Researcher: This site on a DUF4440 domain-containing protein from Burkholderiales mixes hydrophobic side chains with charges and exposed backbone. A binder has to cover it while compensating any polar group that loses its water.

The target is: MRKIYLVAAALAGALMCVGATQGAETDVAPVNLSSAHPLPDGSLEDVKNRFRQLTSAANRHDATAIAQMFWDSPSALLVAKSVDPAEGSWAGFWGSESVAHKLQDIYAAGTLTLFPDWVKLKAVGISSTVAQTYAPMKIAVNYGGQDPSPRPFIMIIQWLNLDGQWKIASEIILPVPSP

The starting design, a 74-residue minibinder, is: NDEVEDLMFSAYFQADFDDPELREKMQEAVDKLNEAKRLAAEGGDDDPEVDEAYAEARDAFREVIELARRKKEQ

Predicted structure:
């Protein structure tokens, strides 16, 4: 946690002056880039545990459990993107109802299996109530009883703490292009 | 062919599988991908027949994605 103690700020006054000028224009004070904003005690591990719960629910093919982990809001977001330039698009689902519908659709038609790279999983606090996970992983899609090869993706999730529960505000699934 | 399998992921997310036309097109594309994989295992990746089979699977997944996009615009 970086304190407003910018006592170090007094020593780096020239740099902070430049940042202060920019901050006034944006209405939002810059986050201290030298450290993540501290989460309440134990909250970082709680966020990682929610990610493990998401992975477990996906690998049980439990669309209802996954949907319940999403923020119950029209602002919740699920995005999946393809590497194919000819596609020119991405699948984006705004709102917890749209997300829930797509999750039911996915698991009625087939399955998704997640293989996170647990060594590379990163979780950081953005604020006391906002966190982010960054998870390299492989994802396998099984449609029509097929079990295709897992493919590399990065899953980025923005988490909100709502009354002591970490909920998914946005989940972004990015492909890793073949070299 | 890795990029065909990545297209399958995209088709899977973009299509609404309550629609029987999209289900049928998706199954057709998956069948073509599996045939390409079978041929690759038998004949090797450099076989022109394998290249053609992967191209057919790729085109089939692109058809799924395009059909899904048109149906969303309705």

Modeller: All structures and binding outcomes here are computational estimates, and none has been measured. Swaps are always in the binder.

Researcher: What do D6S and R23Q do to binding? D6, on helix 1, forms a salt bridge with target R151, while R23, on helix 2, grazes target Y143.

Modeller: They impair predicted binding, so the start remains the working design. S6 only brushes target S82, V83 and P175, and Q23 still grazes Y143. The lost salt bridge probably outweighs a new hydrogen bond from binder D2 to target S178.

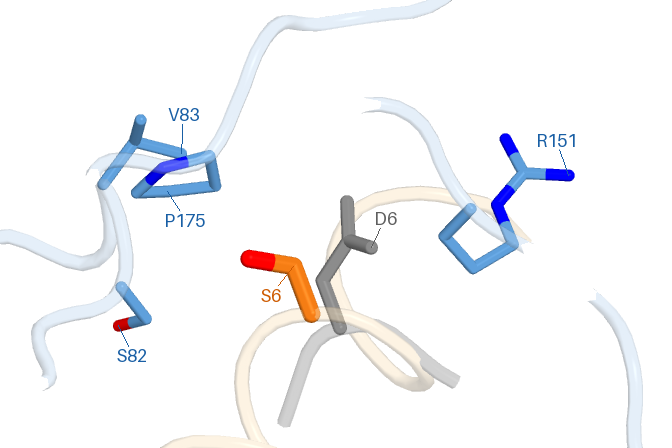
D6S beside target S82, V83, R151 and P175, with the old side chain gray, the new orange and the target blue. Throughout, dashed lines are the polar contacts of just the one model drawn; the text counts only contacts that most of the models share.

Researcher: Should the M8W, Y12W mutant keep, gain or lose binding? On helix 1, M8 touches target V141 and P148. Y12 nestles among target I106, L112, V141 and Y143, hydrogen-bonding to the backbone of I106 and T111.

Modeller: It is expected to lose heavily, and no reliable bound arrangement emerges. Two tryptophans may be too bulky, and tyrosine's hydroxyl is gone.

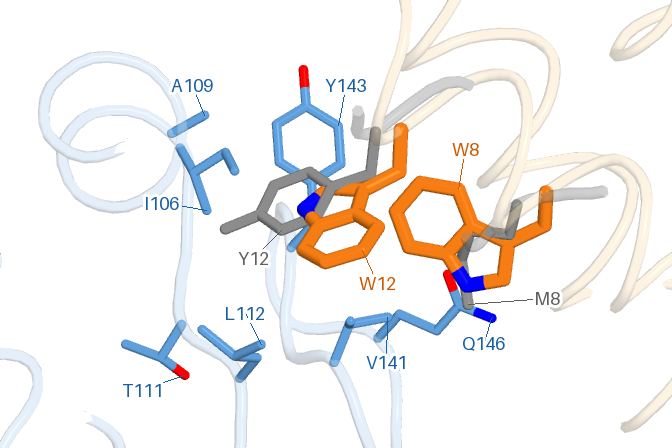
M8W and Y12W near target I106, T111, L112, V141 and Y143.

Researcher: How do R23L and N34W, both on helix 2, change binding? R23 skims target Y143, and N34 hydrogen-bonds to target Q146.

Modeller: They sharply erode modelled binding, leaving the binder's placement uncertain. Tryptophan may fit that polar edge poorly, though R23L could share the blame.

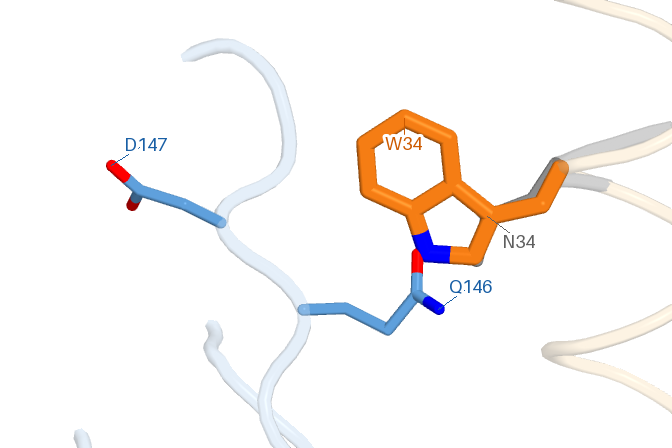
N34W overlaid on the earlier pose, beside target Q146 and D147.

Researcher: Would D2E with F9S be a gain or a loss? On helix 1, D2 pairs with target R151, and F9 lies against target A80, I139, V141, F153 and I173.

Modeller: A large predicted loss. E2 keeps the salt bridge and hydrogen-bonds to target S178, but S9 reaches only F153. Emptying that hydrophobic pocket is the likelier cause.

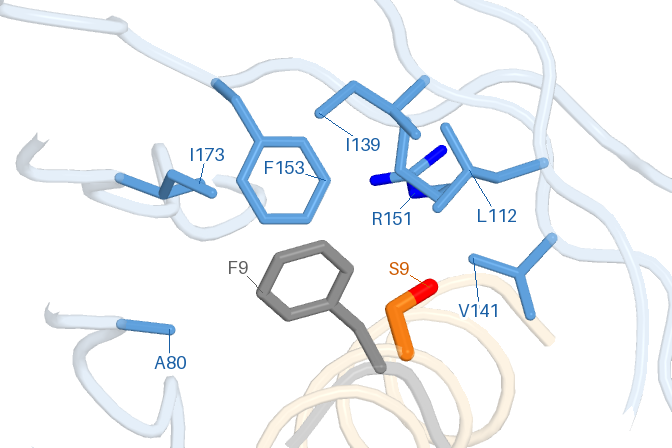
F9S among target A80, I139, V141, F153 and I173.

Researcher: Would Q14F with R23L mature affinity? Q14, ending helix 1, lightly touches target E87, W90, A91 and K102, as R23 does target Y143.

Modeller: No, computed affinity falls steeply, with no convincing complex. Both mutants containing R23L fare badly, so it may contribute, but neither isolates it.

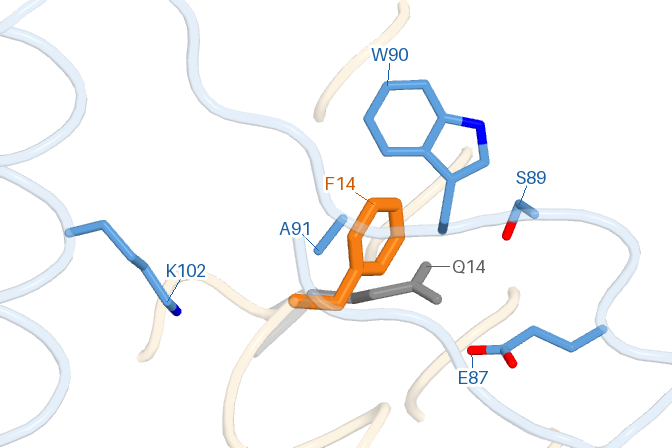
Q14F overlaid on the earlier pose, near target E87, W90, A91 and K102.

Researcher: What do E3T and F17I do? E3 has no consistent target partner. F17, in the loop after helix 1, rests on target D105, A109 and Y143, its backbone hydrogen-bonding to D105.

Modeller: They severely impair predicted binding, and the docking becomes uncertain. Branched isoleucine may be a poor substitute for a flat ring.

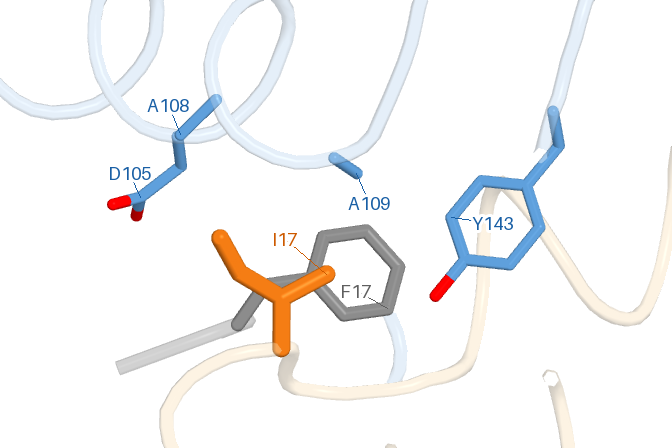
F17I beside target D105, A108, A109 and Y143.

Researcher: Is F13Y with D18G likely to keep, gain or lose binding? F13, on helix 1, contacts target A80, I106 and L112. Loop residue D18 sits near the similarly charged target D105.

Modeller: A large loss is expected. Y13 retains A80 and a backbone hydrogen bond to target K102 but loses I106 and L112, and G18 hardly meets D105. A hydroxyl in nonpolar surroundings, or a loop loosened by glycine, could outweigh the relieved repulsion.

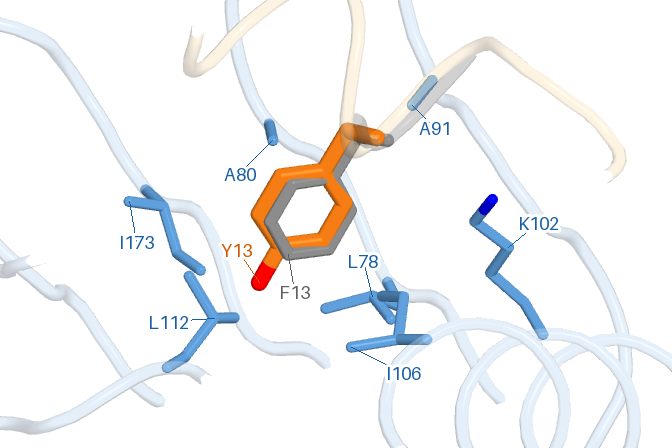
F13Y among target A80, K102, I106 and L112.

Researcher: How do S10F and N34K change binding? S10, on helix 1, hydrogen-bonds to target E87, and N34 to target Q146.

Modeller: They boost predicted binding, and both enter the working design. F10 spreads over target A80, K81, S82, W90 and A91, while K34 lies along target G145 and Q146. The added burial plausibly repays both lost hydrogen bonds, though neither swap can be credited alone.

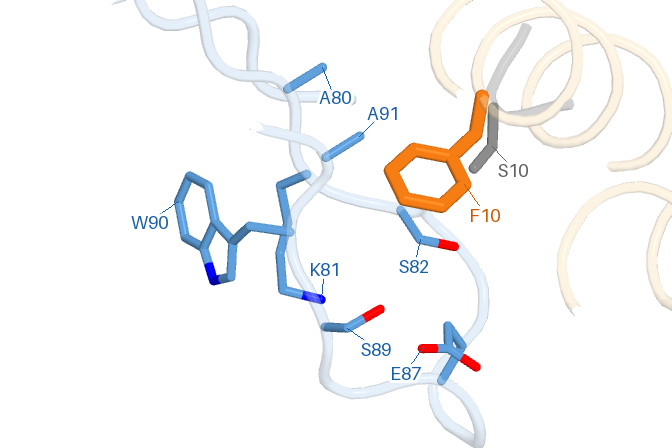
S10F among target A80, K81, S82, E87, W90 and A91.

Researcher: Are M8D and D31L a gain or a loss? M8 now touches target V141 and Q146, while D31, on helix 2, makes no lasting target contact.

Modeller: A large computed loss, with no dependable placement. Putting a carboxylate against valine probably costs too much in lost hydration.

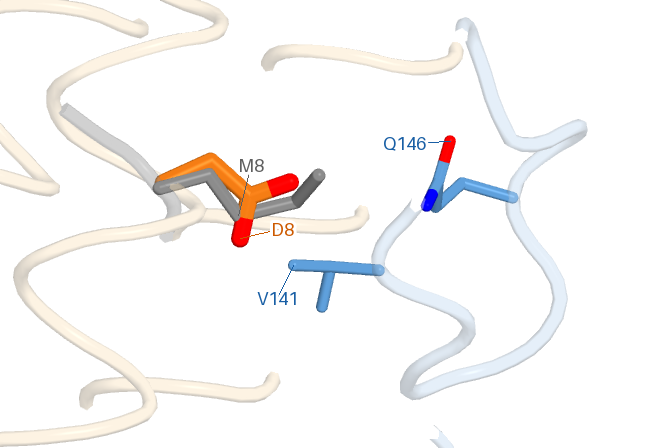
M8D overlaid on the earlier pose, beside target V141 and Q146.

Researcher: Would Y12V with A15Y mature affinity? Y12, in its pocket, now hydrogen-bonds to the target backbone at I106, G110 and T111. Loop residue A15 bonds through its backbone to target K102.

Modeller: No, predicted affinity erodes greatly. Both keep backbone bonds to K102, but V12 packs only against I106, and Y15 adds nothing. Valine seems too short and cannot replace the hydroxyl's bonds.

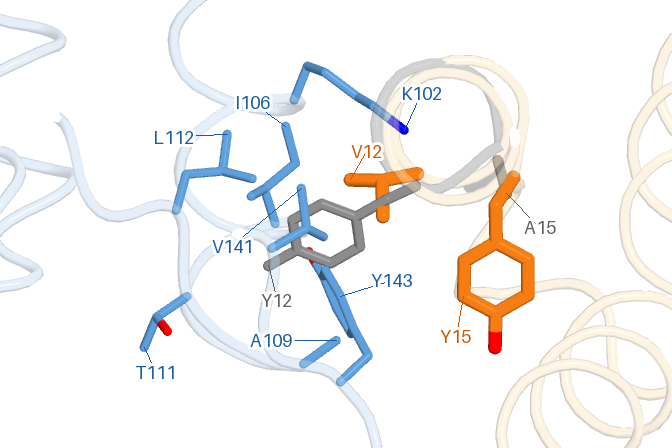
Y12V and A15Y near target K102, I106, T111, V141 and Y143.

Researcher: What do D2F and D18V do? D2 holds target R151 by a salt bridge and a backbone hydrogen bond, and D18 remains near target D105.

Modeller: They strongly impair modelled binding, leaving no trustworthy complex. Losing the charge pair may matter, as may placing valine in the loop.

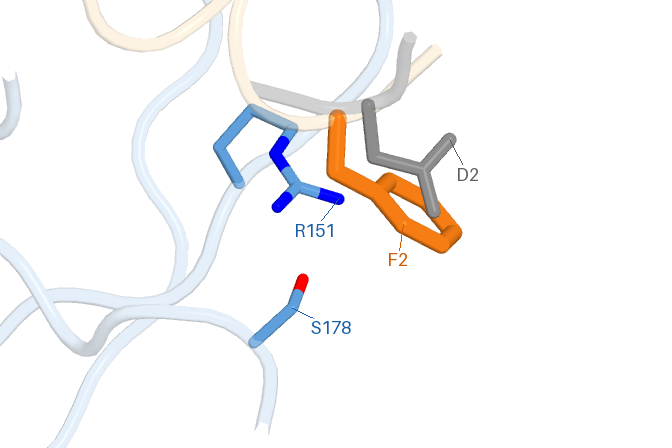
D2F overlaid on the earlier pose, beside target R151 and S178.

Researcher: Should D6V with Y12T keep, gain or lose binding? D6 touches target V83 and pairs with target R151, while Y12 fills the pocket by target I106 and Y143.

Modeller: It is expected to lose badly, and its position is unresolved. Valine cannot form the salt bridge, and threonine's hydroxyl probably falls short of the backbone that tyrosine reaches.

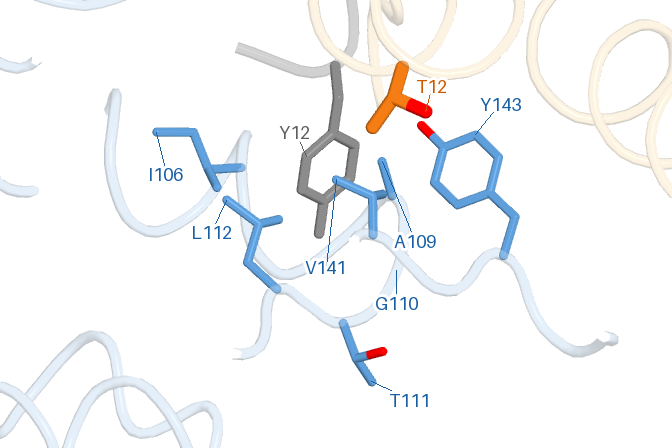
Y12T among target I106, G110, T111, V141 and Y143.

Researcher: How do F10T and R69Y change binding? F10 covers the patch around target W90. R69, on helix 3, forms a salt bridge with target E87 and hydrogen-bonds to target S89.

Modeller: They erode predicted binding severely, and no clear interface emerges. Shrinking the ring to threonine, removing the charge, or both could be responsible.

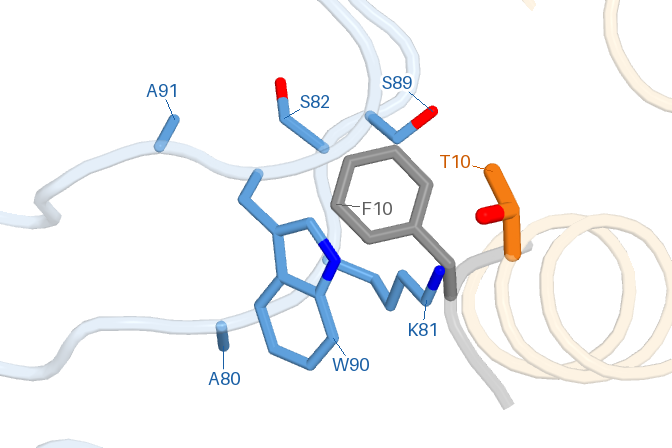
F10T among target A80, K81, S82, S89, W90 and A91.

Researcher: Would D6N with F17Y be a gain or a loss? D6 pairs with target R151, and F17 lies on target D105, A109 and Y143.

Modeller: A large predicted loss, with no credible docking despite the similar shapes. Asparagine lacks the charge, and the added hydroxyl may fit poorly.

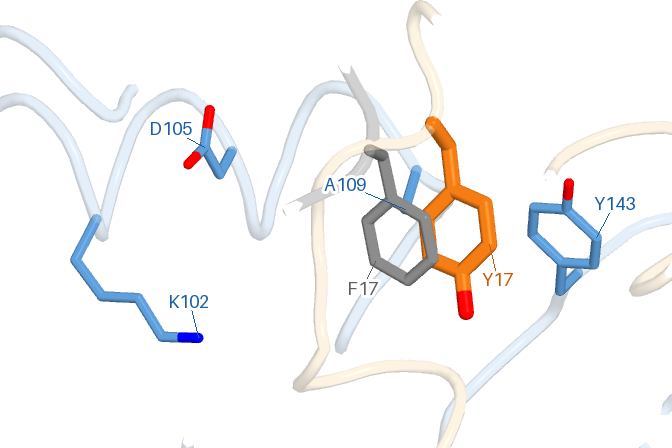
F17Y beside target K102, D105, A109 and Y143.

Researcher: Would M8R with F17N mature affinity? M8 meets target V141 and Q146, and F17 meets target D105, A109 and Y143.

Modeller: No, computed affinity drops sharply, and the binder has no settled placement. Position 8 may dislike either charge, and asparagine offers less packing surface than a ring.

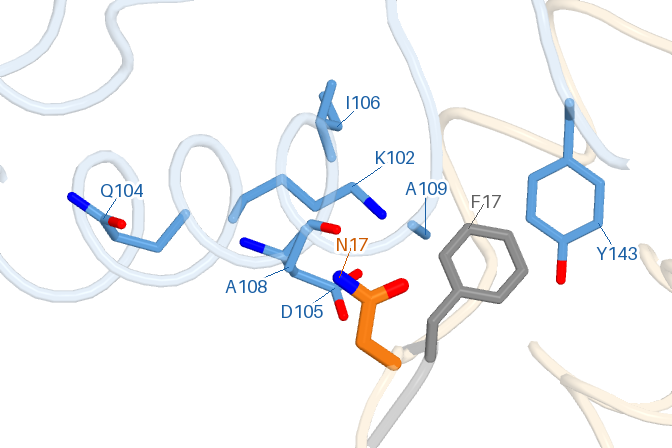
F17N overlaid on the earlier pose, near target D105, A109 and Y143.

Researcher: What do Q14A and F17H do? Q14 now leans on target A91, and F17 on target D105, A109 and Y143.

Modeller: They enhance predicted binding, and both join the working design. H17 keeps those three partners and the backbone bond to D105, while A14 scarcely reaches target A91 and K102. Elsewhere, binder F10 gains target S89 and binder K72 bonds to target G92's backbone, but other contacts disappear. The contacts don't clearly explain the gain or which swap supplies it.

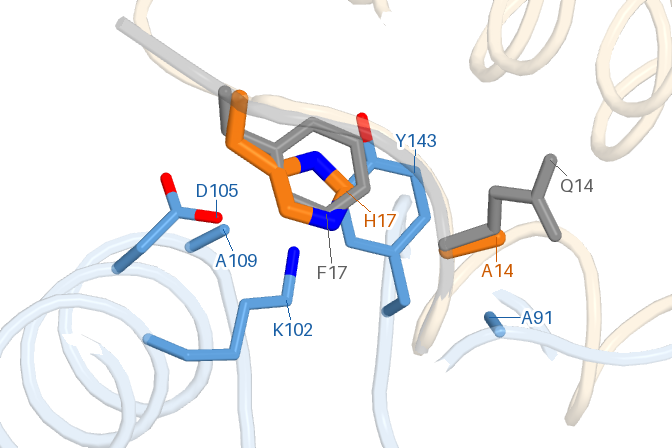
Q14A and F17H near target A91, K102, D105, A109 and Y143.

Researcher: Which design comes out best overall?

Modeller: The one carrying S10F, Q14A, F17H and N34K, which has a confidently modelled interface and is predicted to bind far better than the start: NDEVEDLMFFAYFAADHDDPELREKMQEAVDKLKEAKRLAAEGGDDDPEVDEAYAEARDAFREVIELARRKKEQ

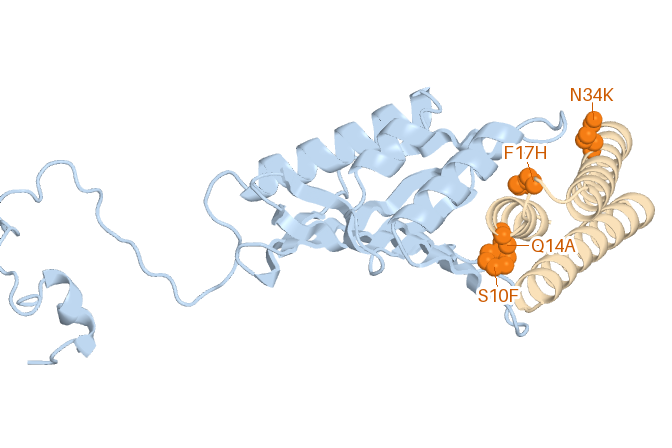
The final complex, with the target pale blue, the binder pale orange and side chains changed from the start as orange spheres.

Researcher: What does this target want from a binder?

Modeller: Since swaps come in pairs, each preference is an inference. The predictions favor an aromatic face on binder helix 1: F9 and F13 in hydrophobic pockets, F10 against target W90, and Y12 reaching the target backbone with its hydroxyl. Around that core they favor acidic residues at binder positions 2 and 6 for target R151, uncharged methionine at 8, and histidine or phenylalanine at 17. Binder A14 and K34 suit the edges.

They disfavor shrinking the core aromatics, neutralizing positions 2 or 6, charging position 8, and adding ring hydroxyls at 13 or 17. Mutants with tryptophan at 8, 12 or 34 also fare poorly, so a larger ring seems useful only where the target offers a matching surface.